The target is a tetratricopeptide repeat protein, or possibly one domain of it. The site is largely helical, with a short loop, and mixes aromatic and aliphatic side chains with charged ones.

The target sequence is: MNFTSFQQSISSSAPPSEASLYLQALWHDAKGDWDKAHVLIQDLPDQNAAWIHAYLHRKEGDNWNADYWYRRAGKKRPQQTLEEEWQSIASALLEEE

The binder is a nanobody that starts as: QVQLQESGGGLVQPGGSLRLSCAASGFPANVWRMSWVRQAPGEGREWVSDIGPFFGIKYYADSVKGRFTIARDNVKNTLYLLMDSLKSDDTAVYYCARFRGWPSIDEADGYWGQGTQVTVSS

All structures and effects on binding described here are computed predictions, not laboratory measurements. Residues are numbered sequentially along each chain, without an antibody numbering scheme. Each mutant is made from, and compared with, the current lead, initially the starting design.

Is the W32V mutant a stronger binder? No, it is predicted to be far weaker. The binder's Trp32, in CDR1, rests against the target's Trp34, Lys59 and Glu60. With valine, no reliable binding arrangement emerges. A small branched side chain probably cannot cover the surface that the broad indole ring does.

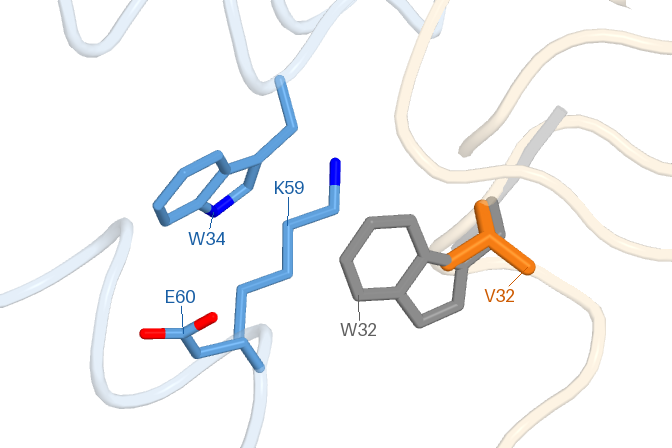
W32V is shown with the old side chain in gray, the new one in orange, and target residues Trp34, Lys59 and Glu60 in blue. Dashes in these pictures mark polar contacts in a single prediction; the discussion ignores those that don't recur across predictions.

Would P28T be a step backward for this binder? No, the prediction is more like standing still. Neither proline nor threonine at this CDR1 position keeps a consistent contact with the target, which may explain the tolerance. The binder's Pro53 picks up a contact with target Lys31, without evident benefit, and the mutation is not kept.

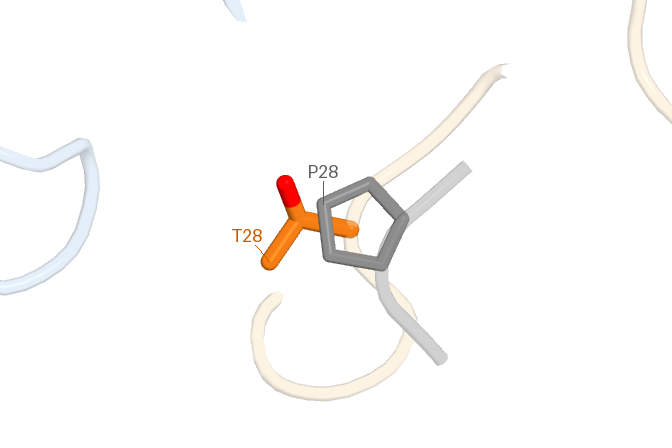
P28T is shown with no target residue near enough to draw.

Imagine a binder that differs from the current lead only by W32Y. How would its affinity compare? Its predicted affinity is much lower. Tyrosine is aromatic, yet the mutant cannot be placed on the target with confidence. Fitting against target Trp34, Lys59 and Glu60 seems to depend on the size and shape of tryptophan's double ring.

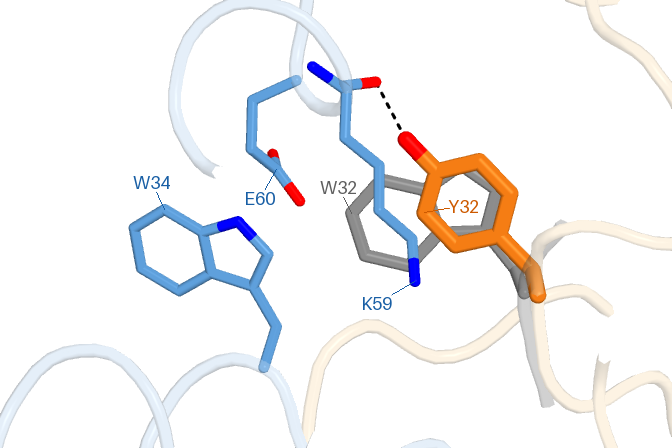
W32Y is shown beside target Trp34, Lys59 and Glu60.

Is P53H affinity-enhancing, affinity-reducing or affinity-neutral? As modelled, it is strongly affinity-reducing. Pro53, in the binder's CDR2, sits against the target's small Ala30 and Gly32, and the histidine mutant yields no dependable complex. Histidine may crowd this close approach, or the loop may need proline's rigidity.

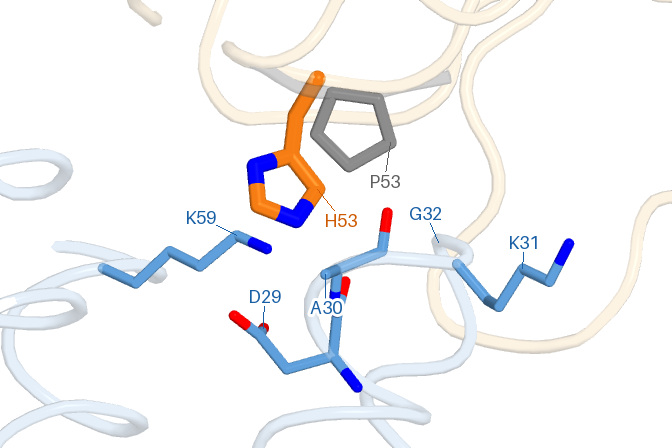
P53H is shown with target Asp29, Ala30, Lys31, Gly32 and Lys59.

Does W32I reduce binding to the target? Yes, predicted binding falls sharply. Isoleucine keeps the position hydrophobic, but no convincing bound structure results. Hydrophobicity alone apparently cannot replace a flat ring lying against target Trp34, Lys59 and Glu60.

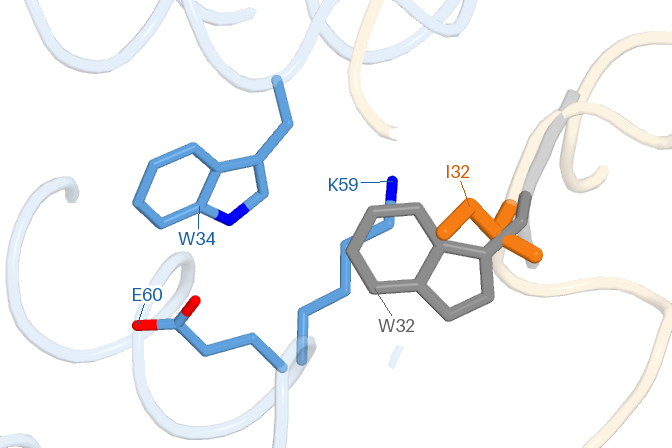
W32I is shown near target Trp34, Lys59 and Glu60.

Suppose F54N were present. Would the nanobody become a poorer binder? Yes, it is expected to be a much poorer one. Phe54 in CDR2 nestles against the target's Leu82, Glu83 and Trp86, whereas the mutant's placement is uncertain. Small, polar asparagine is probably a poor match for this largely hydrophobic patch.

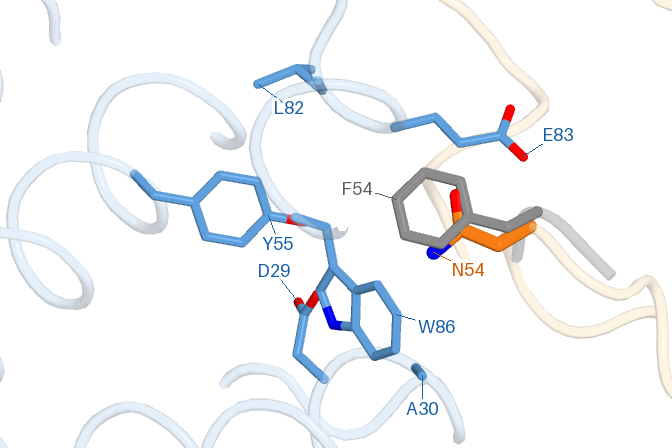
F54N is shown with target residues including Tyr55, Leu82, Glu83 and Trp86.

Is the Y59W mutant a stronger binder? No, it is predicted to bind about as well. The binder's Tyr59, in CDR2, hydrogen-bonds to target Lys31, while tryptophan leans against that same lysine. One interaction seems to compensate for the other, and the starting design remains the current lead.

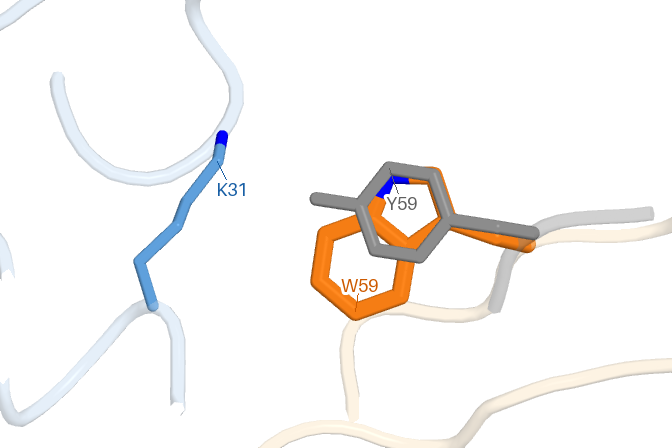
Y59W is shown next to target Lys31.

Would F54Y be a step backward? No, it is a step forward in predicted binding. Tyrosine preserves the ring's contacts with target Leu82, Glu83 and Trp86 and adds a hydrogen bond to target Tyr55. The binder's neighbouring Phe55 also gains contact with target Ala30. The likely advantage is a hydroxyl that finds a partner without disturbing the packing. This mutant becomes the current lead.

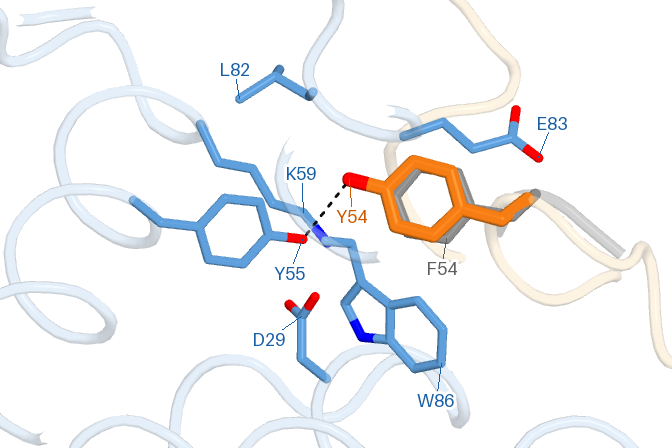
F54Y is shown among target residues including Tyr55, Leu82, Glu83 and Trp86.

Imagine the current lead altered only by Y54L. How would its affinity compare? The computed affinity is far lower. Leucine touches target Ala30, Glu83 and Trp86, but gives up Leu82 and the hydrogen bond to Tyr55. Elsewhere, binder Pro53 gains target Lys31, binder Phe55 leaves target Ala30, and binder Arg100 loses its salt bridge to target Glu60. A shorter, nonaromatic side chain may seat the whole interface less well.

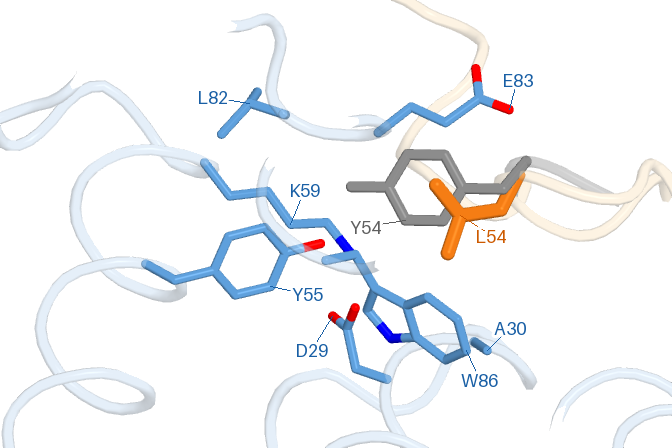
Y54L is shown with target residues including Ala30, Tyr55, Leu82, Glu83 and Trp86.

Should I57V be classed as enhancing, reducing or neutral for affinity? It is neutral in the prediction. Valine at this CDR2 position meets the target's Ile10 and Ser11 just as isoleucine does, so the extra carbon appears dispensable. The current lead keeps Ile57.

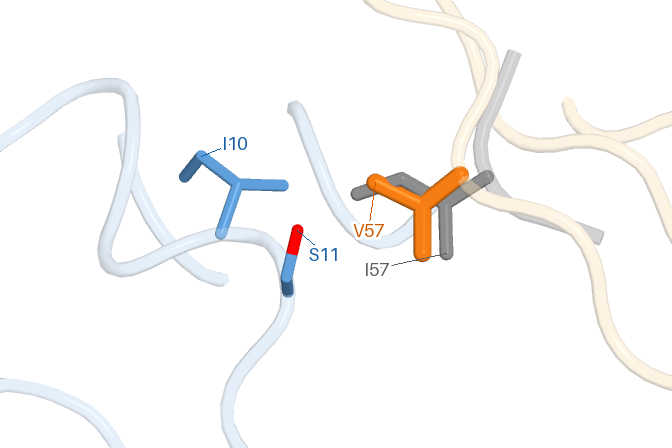
I57V is shown beside target Ile10 and Ser11.

Does W32S reduce binding? Yes, modelled binding weakens. Serine holds none of tryptophan's contacts with target Trp34, Lys59 and Glu60, and binder Arg100 loses its backbone hydrogen bond with target Asp35. Binder Arg33 gains a hydrogen bond to the backbone of target Lys31, a residue that binder Pro53 now touches too, but these additions apparently cannot make up for the missing ring.

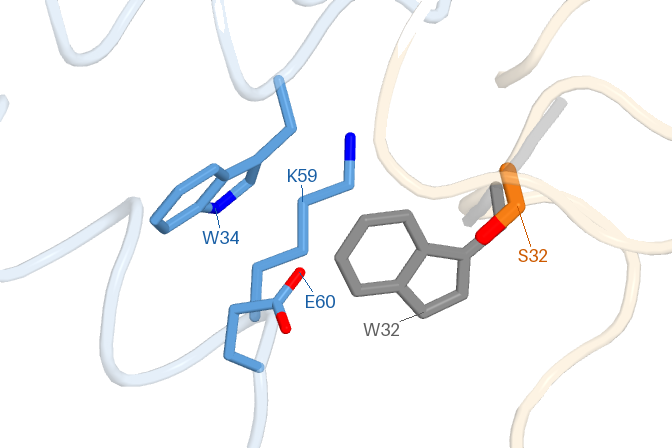
W32S is shown with target Trp34, Lys59 and Glu60.

Suppose G101R were present. Would this be a poorer binder? No, it is predicted to be a better one. Gly101 in CDR3 only grazes the target from Gly32 to Asp35. Arginine lies against Asp35 and forms a salt bridge with it, a charge pairing that plausibly outweighs the lost contact between binder Phe55 and target Ala30. G101R joins F54Y in the current lead.

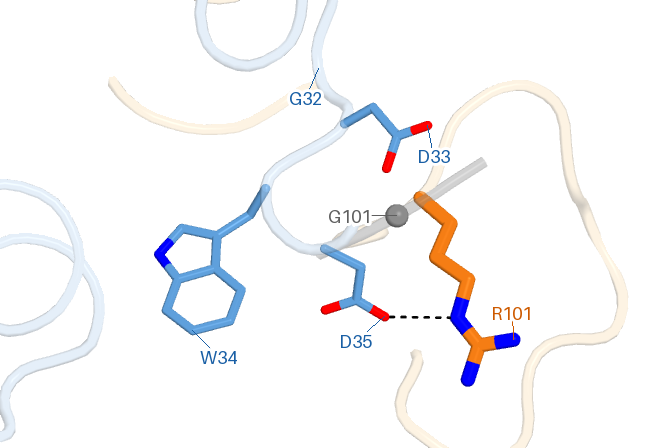
G101R is shown alongside target Gly32, Asp33, Trp34 and Asp35.

Is the P53R mutant a stronger binder? No, it is computed to be much weaker. Proline fits against target Ala30 and Gly32, while arginine, like histidine, leaves the binding geometry unresolved. Both results suggest limited room, a need for proline's backbone constraint, or both.

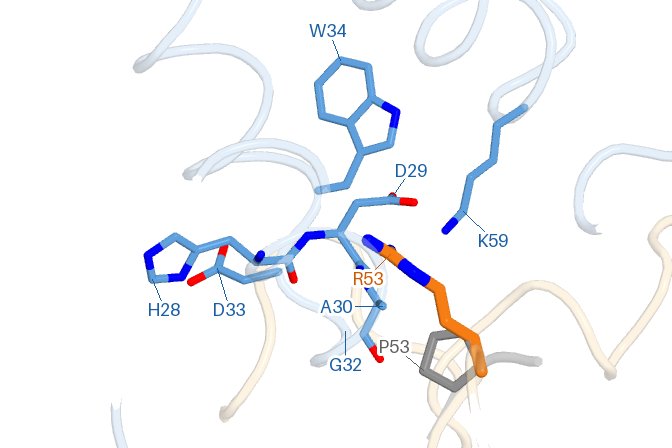
P53R is overlaid on the earlier design's pose, with target residues including Asp29, Ala30, Gly32 and Asp33.

Would W32Y be a step backward now that the current lead has changed? Yes, predicted binding again worsens greatly. This time tyrosine contacts target Lys59 and hydrogen-bonds to its backbone, but tryptophan's contacts with target Trp34 and Glu60 disappear. So does the backbone hydrogen bond between binder Arg100 and target Asp35. The new bond seems a poor exchange for broad packing.

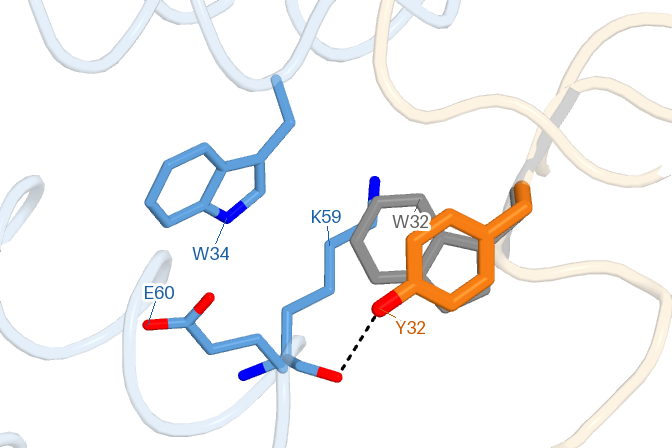
W32Y is shown near target Trp34, Lys59 and Glu60.

Picture the current lead with W102E as its only change. How would its affinity compare? It is expected to be lower. Trp102 in CDR3, which touches target Asp33 in the starting design, rests on target Lys31 in the current lead. Glutamate loses that contact and brings a negative charge near Asp33. Repulsion and lost packing may both contribute, despite a new hydrogen bond from binder Arg33 to the backbone of target Lys31.

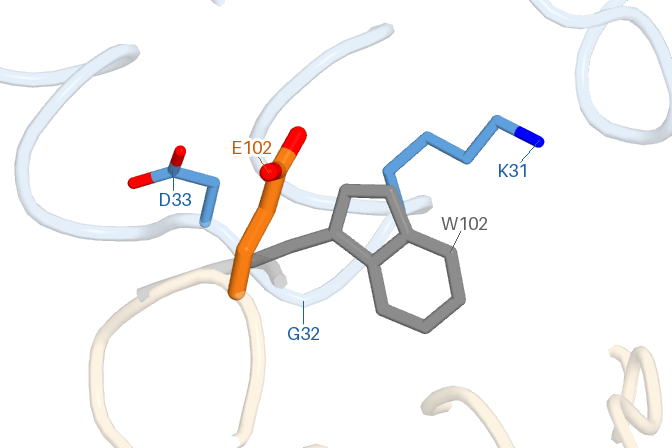
W102E is shown with target Lys31, Gly32 and Asp33.

Is Y54W affinity-enhancing, affinity-reducing or affinity-neutral? It is predicted to be strongly affinity-reducing. Tryptophan still meets target Glu83 and Trp86, but loses Leu82 and the hydrogen bond to Tyr55. The larger ring probably fits this patch less well, and it lacks tyrosine's hydroxyl.

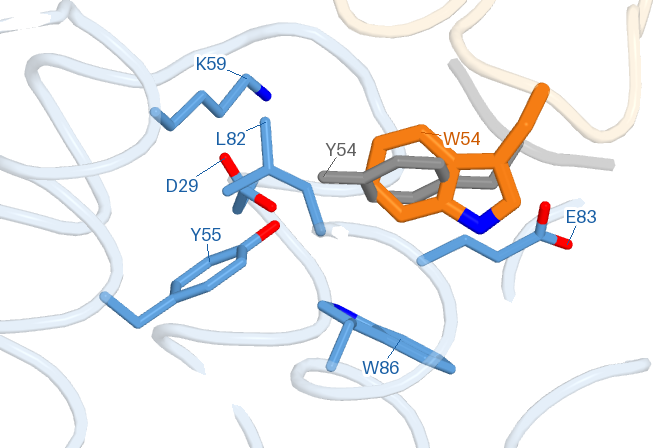
Y54W is shown among target residues including Tyr55, Leu82, Glu83 and Trp86.

Does W32E reduce binding to the target? Yes, the modelled reduction is large. Where tryptophan spans target Trp34, Lys59 and Glu60, glutamate merely brushes Lys59 and forms no salt bridge. Lost packing is again the likely cause, and a new contact between binder Pro53 and target Lys31 does not rescue it.

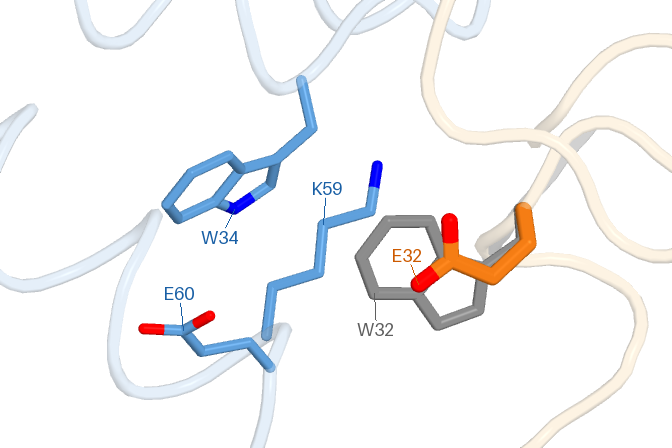
W32E is shown beside target Trp34, Lys59 and Glu60.

The best design overall is F54Y+G101R, predicted to bind far better than the start, with moderate confidence in its modelled interface. Its sequence is: QVQLQESGGGLVQPGGSLRLSCAASGFPANVWRMSWVRQAPGEGREWVSDIGPYFGIKYYADSVKGRFTIARDNVKNTLYLLMDSLKSDDTAVYYCARFRRWPSIDEADGYWGQGTQVTVSS

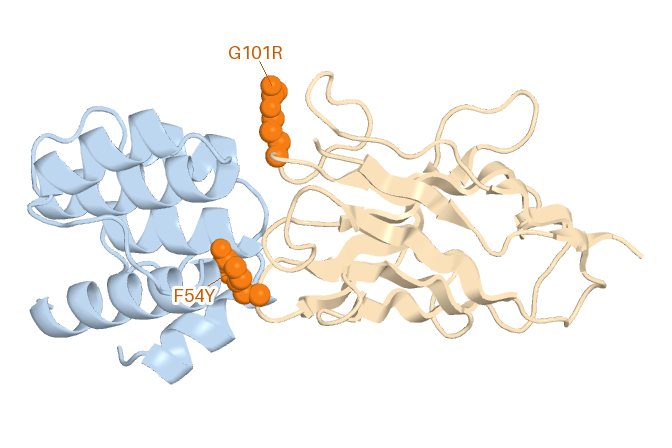
The final complex is shown with the target in pale blue, the binder in pale orange, and the F54Y+G101R side chains as orange spheres.

Against this target, the predictions favor two particular aromatic residues on the binder: tryptophan at 32, across target Trp34, Lys59 and Glu60, and tyrosine at 54, which covers target Leu82, Glu83 and Trp86 while hydrogen-bonding to Tyr55. They also favor proline at binder position 53, against target Ala30 and Gly32. In CDR3 they favor arginine at 101, paired with target Asp35, and tryptophan over glutamate at 102. The binder's Val31, Phe55 and Arg100 also make contacts, though no mutant tests their importance, while positions 28, 57 and 59 each tolerate the one substitution tried. The predictions argue against replacing binder Trp32, even with tyrosine, putting bulky residues at 53, using asparagine, leucine or tryptophan at 54, and placing a negative charge beside the target's Asp33.